# Reshaping a minibinder against the thioesterase THEM4

The starting design is an 81-residue minibinder that lays its β-strands against the acyl-coenzyme A thioesterase THEM4 from a Pseudomonadota bacterium. All structures and effects described here are computed, and none comes from a binding measurement.

Target sequence: MLVNDDACFACGKRNPDGLRLEFSYTEDSRKAQTVFVPEKKHQGWQDIVHGGIILTLLDETMAKAAVRNGYTVLTGQIEARFKAPARVQEKLYCEAEVTEVKRSIVYARSSVSTESGLVIAEATAKMVIAKQSSALPELRS

Starting design: DLEIEVDQETFLWRDKGKTYIVRTFLWESKKGRYSMSAPLYDEEGDLIERYFEKRLKIENGKYVFKNAPPLLAKALKAVLN

Here is the predicted structure of the unmutated complex.
Amino acid sequence: MLVNDDACFACGKRNPDGLRLEFSYTEDSRKAQTVFVPEKKHQGWQDIVHGGIILTLLDETMAKAAVRNGYTVLTGQIEARFKAPARVQEKLYCEAEVTEVKRSIVYARSSVSTESGLVIAEATAKMVIAKQSSALPELRS
Amino acid sequence: DLEIEVDQETFLWRDKGKTYIVRTFLWESKKGRYSMSAPLYDEEGDLIERYFEKRLKIENGKYVFKNAPPLLAKALKAVLN
């Protein structure tokens, strides 16, 4: 059973060690977007943001684009290309969109860039449409 | 214009002896407009229908679902109204 308890590392409001990402969505393109300012604790090499943090931005933003399109998903495969290092304290913009839906798979793409437009990384993903559990507390009729 | 998620809920709904799962996701723009996504699942948990409304309206205290598929519209009326 997939339950949101707000402790998600990426977007959980109740995770004090998480990124606490907040997402916005465009009306016409259904893109998901977030802005993140990395801190020292997110570094890999001195003052360079860890690639895993960048990948977390890419992955979560694609998942949010899927939800915007009506699909609750689990990431099955993600492919990323890192094009430039991201610096601690440098504002990062991540956006994602669904590119295709086939059977039980949602395909998405995402990118992370700086305010100046430098692309830090890009990704694509295959995300599995998750089953929902009927073990919920409230029944309606 | 940009929107943010302001609510998400999950409901069990029974109709004619069958149990369904309905989820709703609600987004709000800065101008106070709402949009909604509403997937419908069968009792095995498989997705069977989905619906997106760009301009969700509330009339007489109830949500209006103009373009939802019939089964989903019935489900949404039962769980939201």
């Amino acid at each position: 059973m997939l339950v949101n308890d707000d402790a998600c590392f990426a977007c959980g409001k109740r995770n004090p060690d998480g990124l606490r990402l907040e997402f916005s969505y465009t009306e016409d393109s259904r893109k998901a977007q977030t802005v993140f300012v990395p801190e020292k604790k997110h570094q890999g090499w001195q003052d360079i943001v860890h690639g895993g943090i960048i990948l977390t931005l890419l992955d979560e933003t694609m998942a949010k684009a899927a939800v915007r399109n009506g699909y609750t998903v689990l990431t099955g495969q993600i492919e990323a290309r890192f094009k430039a290092p991201a610096r601690v304290q440098e504002k990062l913009y991540c956006e994602a969109e669904v590119t295709e839906v086939k059977r039980s798979i949602v395909y998405a793409r995402s990118s992370v860039s700086t305010e100046s437009g430098l692309v830090i990384a890009e990704a694509t993903a295959k995300m599995v449409i998750a089953k929902q559990s009927s073990a919920l507390p409230e029944l309606r009729s | 214009d940009l929107e943010i998620e302001v609510d998400q809920e999950t409901f069990l709904w029974r109709d004619k002896g069958k149990t369904y799962i309905v989820r709703t996701f609600l987004w709000e723009s800065k101008k106070g407009r709402y949009s909604m996504s509403a997937p419908l699942y069968d009792e095995e948990g498989d997705l069977i229908e989905r619906y997106f409304e760009k301009r969700l309206k509330i009339e007489n205290g109830k949500y209006v679902f103009k373009n939802a598929p019939p089964l989903l519209a019935k489900a949404l009326k039962a769980v939201l109204n």

The binder's first strand pairs with the target's backbone at Tyr25. Its next strands cover the end of a target helix, Val67 to Asn69, and the loop beyond, while other contacts follow the target's tail from Lys131 onward. Each variant is built on the best design so far, called the template. Substitutions are always in the binder.

## 1. Positions 3 and 41

Arginine goes in place of Glu3, which forms a salt bridge with target Arg68, and phenylalanine in place of Tyr41, which rests on target Gln132. Predicted affinity turns out lower, and the template stays.

The variant has no reliable pose. An arginine might repel Arg68, and phenylalanine lacks tyrosine's hydroxyl, but the two effects cannot be separated.

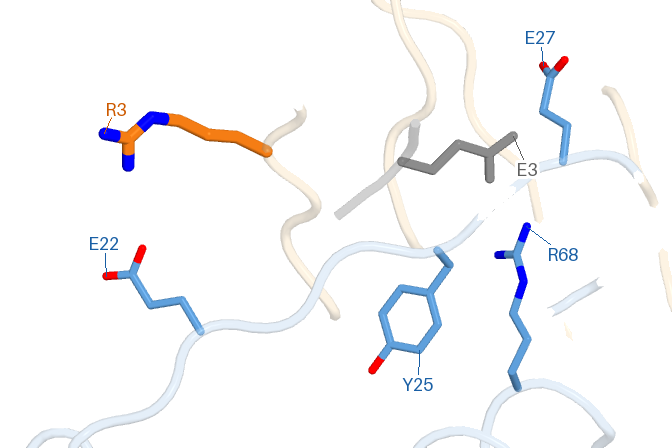
Arginine in place of Glu3, overlaid on the template's pose near target Tyr25, Glu27 and Arg68, with the old side chain gray, the new one orange and target residues blue. Here and below, any dashes link polar atoms that lie close in one sampled model; the text goes by what most predictions agree on, which may be fewer bonds.

## 2. Position 8

Lysine goes in place of Gln8, which only grazes target Asn4. This variant is predicted to bind more strongly, and it becomes the template.

Lysine is just as peripheral. Elsewhere, binder Leu12 gains contact with target Pro137, and binder Arg23 hydrogen-bonds to target Gln132, so the benefit may be indirect.

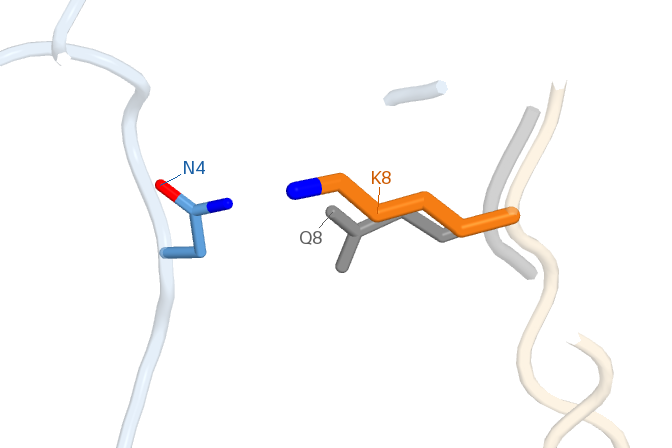
Lysine in place of Gln8, beside target Asn4.

## 3. Positions 5 and 12

Proline goes in place of Glu5, which brushes target Tyr25, and arginine in place of Leu12, which lies against target Pro137. The binder is expected to hold the target less tightly, so neither is kept.

Its placement becomes uncertain. Proline could disturb the strand by removing a backbone NH, or arginine could suit the nonpolar contact poorly.

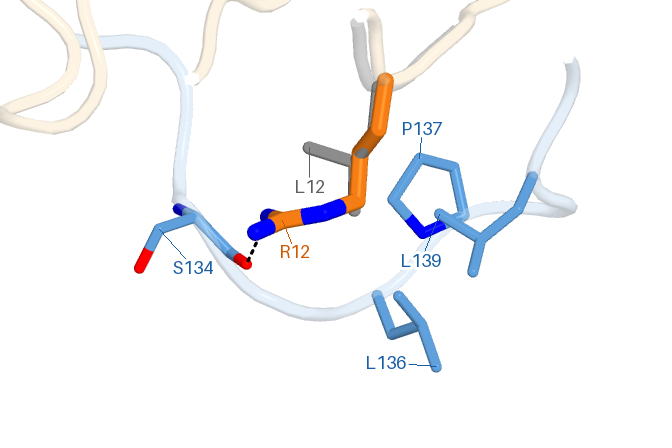
Arginine in place of Leu12, with target Ser134, Leu136, Pro137 and Leu139.

## 4. Position 41

Leucine goes in place of Tyr41, the ring lying on target Gln132. The modelled association deteriorates sharply, and tyrosine stays.

No dependable pose emerges. A flat ring with a polar tip probably suits the glutamine's amide better than a branched hydrocarbon does.

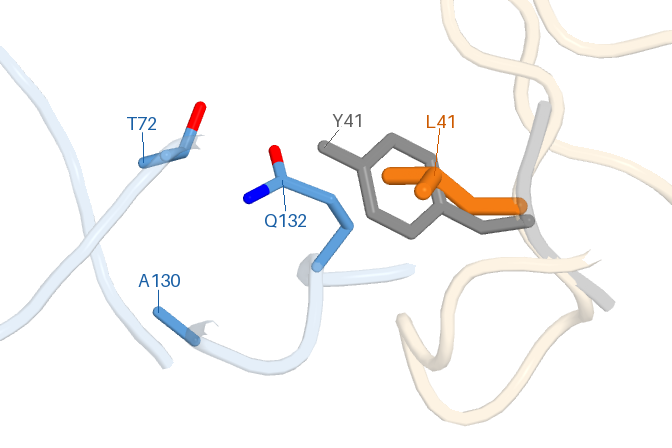
Leucine in place of Tyr41, overlaid on the template's pose near target Thr72, Ala130 and Gln132.

## 5. Positions 2 and 5

Isoleucine goes in place of Leu2, which sits on target Ser24 and Thr26, and aspartate in place of Glu5, at the edge of target Tyr25. Predicted affinity turns out much lower, and both are dropped.

The binder's position is unresolved. Aspartate generally favors strands less than glutamate, and isoleucine branches closer to the backbone than leucine; either could unsettle the paired strand.

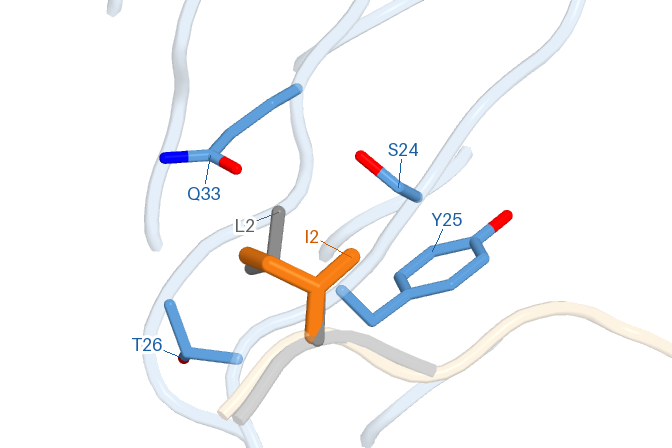
Isoleucine in place of Leu2, with target Ser24, Tyr25, Thr26 and Gln33.

## 6. Positions 27 and 39

Tyrosine goes in place of Trp27, which leans on target Tyr25 and Arg68, and serine in place of Pro39, which skims target Gly70. This variant is predicted to bind far more strongly, and it becomes the template.

Tyrosine keeps both contacts, and Ser39 hydrogen-bonds to the Gly70 backbone. Binder Ser37 adds bonds to the backbone of target Val67 and Arg68, and binder Arg50 settles against Gly70. Helix ends expose carbonyls that small hydroxyl side chains can satisfy, which may explain the gain, though neither substitution is tested alone.

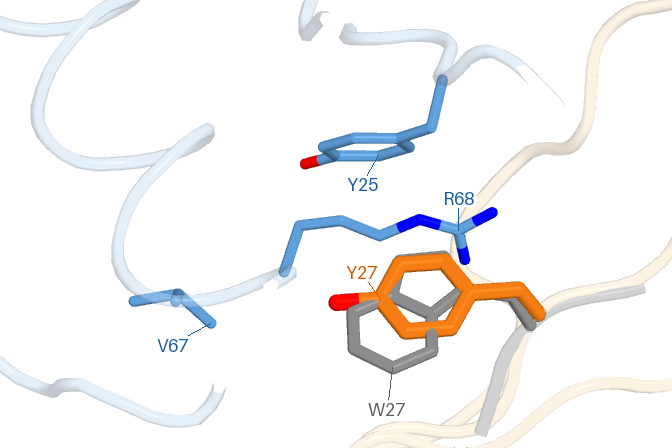
Tyrosine in place of Trp27, with target Tyr25, Val67 and Arg68.

## 7. Positions 37 and 52

Arginine goes in place of Ser37, which bonds to the backbone of target Val67, Arg68 and Gly70, and tryptophan in place of Phe52, which touches target Ser29 and Arg68. The binder is expected to hold much less tightly, and the template stands.

There is no trustworthy pose. Both replacements are larger and may crowd the helix end.

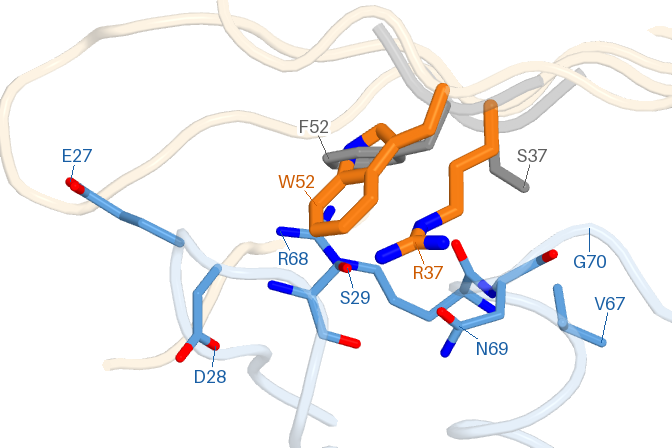
Arginine in place of Ser37 and tryptophan in place of Phe52, overlaid on the template's pose near target Ser29, Val67, Arg68 and Gly70.

## 8. Position 3

Isoleucine goes in place of Glu3, which pairs its backbone with target Tyr25 and bridges to Arg68, despite lying near the like-charged Glu27. The modelled association deteriorates greatly, so glutamate stays.

Isoleucine keeps the backbone pairing and contacts Tyr25 and Glu27. However, the salt bridge is gone, as are binder Ser37's bonds to target Val67 and Gly70. Pairing with Arg68 apparently outweighs any repulsion from Glu27.

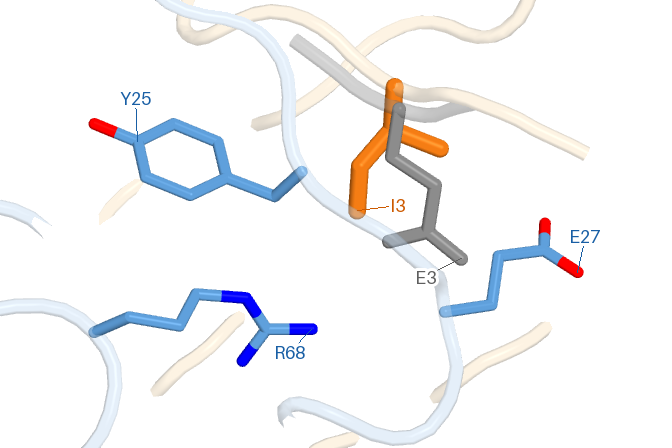
Isoleucine in place of Glu3, with target Tyr25, Glu27 and Arg68.

## 9. Positions 2 and 37

Asparagine goes in place of Leu2, which covers target Ser24 and Thr26, and aspartate in place of Ser37, at the target's helix end. Predicted affinity turns out far lower, and neither is retained.

The pose is again uncertain. Aspartate, like the earlier arginine, is bulkier than serine, and it cannot donate hydrogen bonds to carbonyls. Losing leucine's nonpolar surface may also matter.

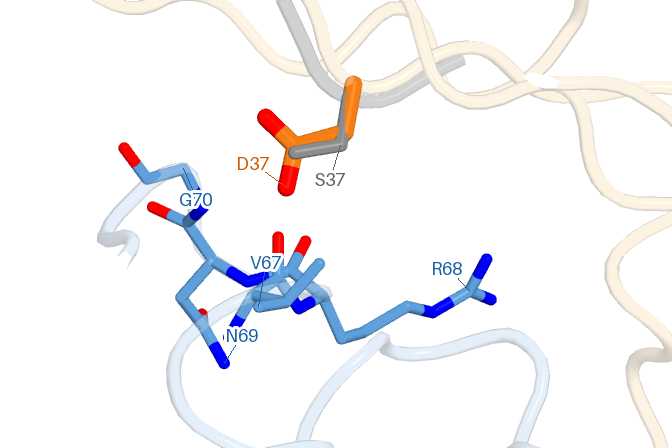
Aspartate in place of Ser37, overlaid on the template's pose near target Val67, Arg68, Asn69 and Gly70.

## 10. Position 4

Threonine goes in place of Ile4, which rests on target Ser24. This variant is predicted to bind on par with the template, which is kept.

Threonine preserves the contact, and binder Arg33 now also lies against target Glu27. Both side chains are β-branched, so shape may count more than polarity here.

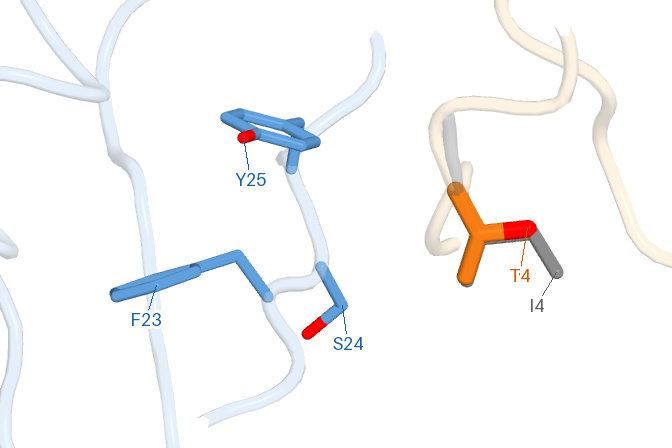
Threonine in place of Ile4, with target Phe23, Ser24 and Tyr25.

## 11. Positions 13 and 50

Tyrosine goes in place of Trp13, which has no persistent target contact in the template, and lysine in place of Arg50, which lies on target Gly70 and Tyr71 and hydrogen-bonds to Tyr71 and the Asn69 backbone. The binder is expected to hold less tightly, and both are discarded.

Tyr13 likewise makes no lasting contact, and lysine keeps everything except the Asn69 bond. That loss need not be the cause, since the smaller ring could affect the binder's own fold.

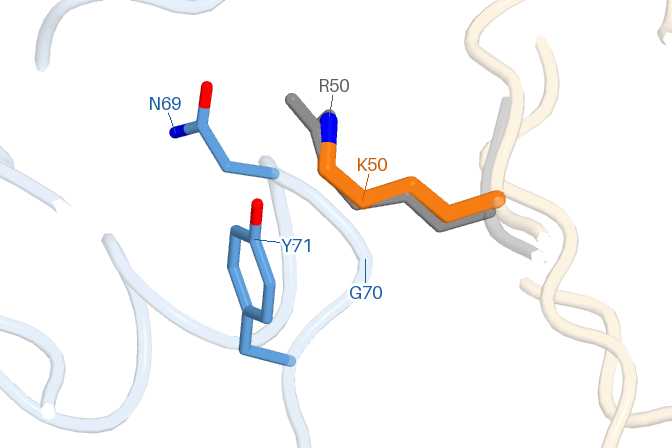
Lysine in place of Arg50, with target Asn69, Gly70 and Tyr71.

## 12. Position 5

Isoleucine goes in place of Glu5, which has only a glancing contact with target Tyr25. The modelled association deteriorates steeply, and glutamate remains.

No reliable pose is found. Every variant that replaces Glu5 has fared worse, and its slight target contact does not explain why.

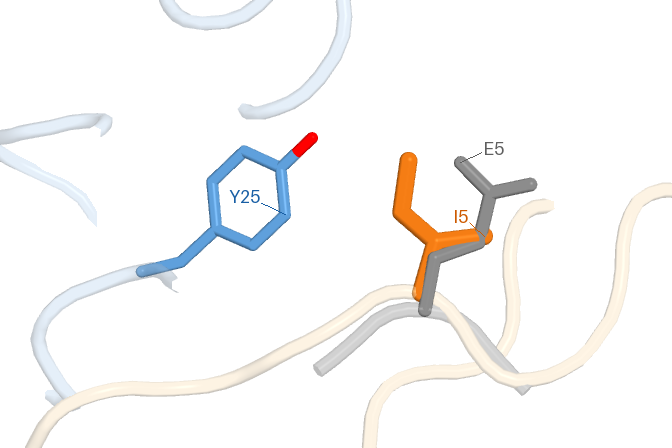
Isoleucine in place of Glu5, overlaid on the template's pose beside target Tyr25.

## 13. Positions 36 and 50

Leucine goes in place of Met36, which has no regular target contact, and glycine in place of Arg50, which reaches target Asn69, Gly70 and Tyr71. Predicted affinity turns out higher, and this variant becomes the template.

Leu36 also stays off the interface, and Gly50 hardly meets the target. Arginine's hydrogen bonds, including the one lysine lost, thus appear dispensable here. The contacts do not explain the gain, which could come from either substitution.

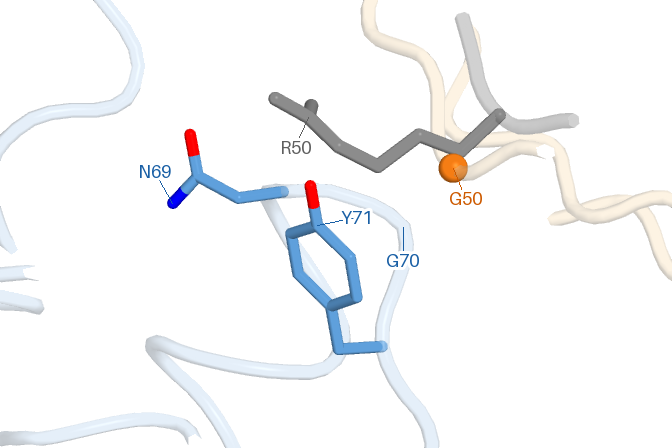
Glycine in place of Arg50, with target Asn69, Gly70 and Tyr71.

## 14. Positions 33 and 78

Proline goes in place of Arg33, which forms a salt bridge with target Glu27, and lysine in place of Ala78, which grazes target Arg140. This variant is predicted to bind more weakly, so it is set aside.

Neither new residue keeps a stable target contact. Binder Asp1, Ser35 and Ser39 also lose contacts with target Glu27, Arg68 and Gly70, respectively. The missing salt bridge or a proline-distorted strand could be responsible, though lysine may contribute.

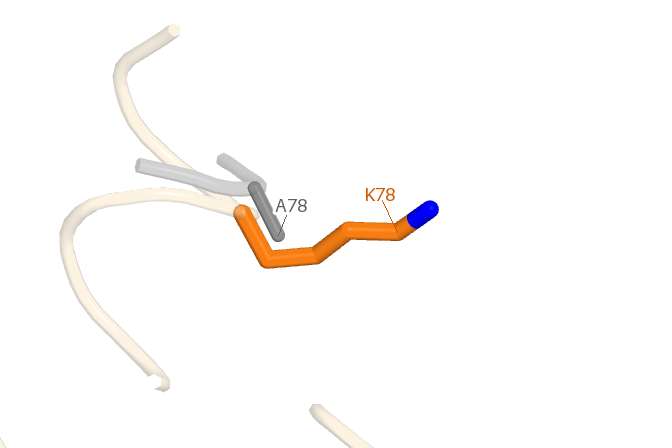
Lysine in place of Ala78, with no target residue close enough to be drawn.

## 15. Position 41

Asparagine goes in place of Tyr41, the neighbor of target Gln132. The binder is expected to hold less tightly, and the template is unchanged.

Asparagine still touches Gln132, but binder Ser37 loses its bonds to target Arg68 and Gly70, and binder Ser39 its bond to Gly70. Tyrosine may help position the whole strand.

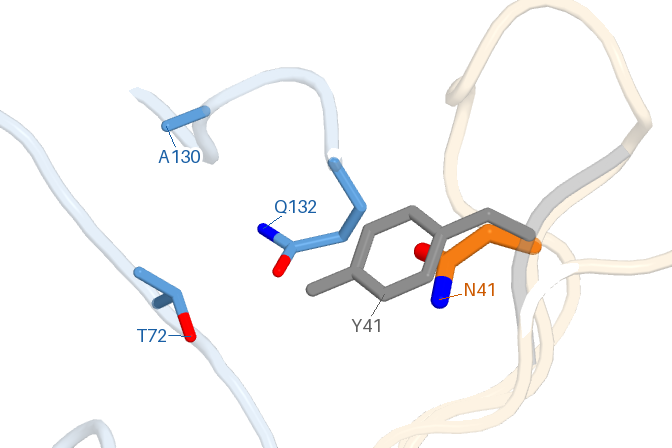
Asparagine in place of Tyr41, with target Thr72, Ala130 and Gln132.

## 16. Positions 14 and 41

Lysine goes in place of both Arg14, which brushes target Leu139 and Arg140, and Tyr41, which lies on target Gln132. The modelled association deteriorates markedly, and both are rejected.

The variant cannot be placed with confidence. Losing tyrosine again is a plausible cause, although the change at position 14 is not tested separately.

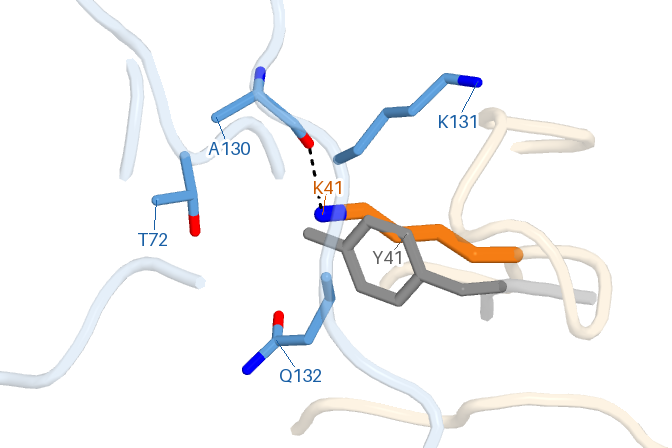
Lysine in place of Tyr41, overlaid on the template's pose near target Thr72, Ala130, Lys131 and Gln132.

## The best design and what the target favors

Variant 13 is the best overall, with a confidently modelled interface and predicted binding far stronger than at the start. It carries lysine in place of Gln8, tyrosine in place of Trp27, leucine in place of Met36, serine in place of Pro39 and glycine in place of Arg50.

Final design: DLEIEVDKETFLWRDKGKTYIVRTFLYESKKGRYSLSASLYDEEGDLIEGYFEKRLKIENGKYVFKNAPPLLAKALKAVLN

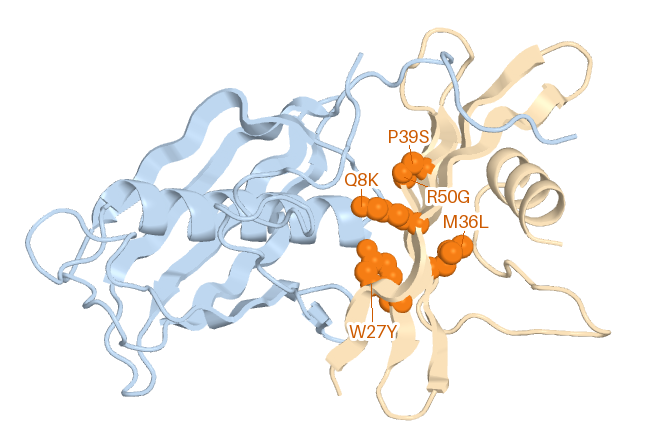
The final complex, with the target pale blue, the binder pale orange and side chains that differ from the start as orange spheres.

The predictions favor small hydrogen-bond donors at the target's helix end, where binder Ser37 and Ser39 meet the backbone of Val67, Arg68 and Gly70. Around target Arg68, they favor an acid at binder position 3, serine at 35 and aromatic rings at 27 and 52. Binder Arg33 complements target Glu27, and binder Leu2 supplies nonpolar packing along the paired strand. On the target's tail, the preferred binder residues are Tyr41 against Gln132 and Leu12 against Ser134 and Leu139.

Binder position 4 accepts threonine, and position 50 can do without a side chain, at least alongside Leu36. The predictions argue against replacing Glu3, Glu5 or Tyr41 and, less certainly because those substitutions come in pairs, against bulk or charge at position 37 and proline at 5 or 33.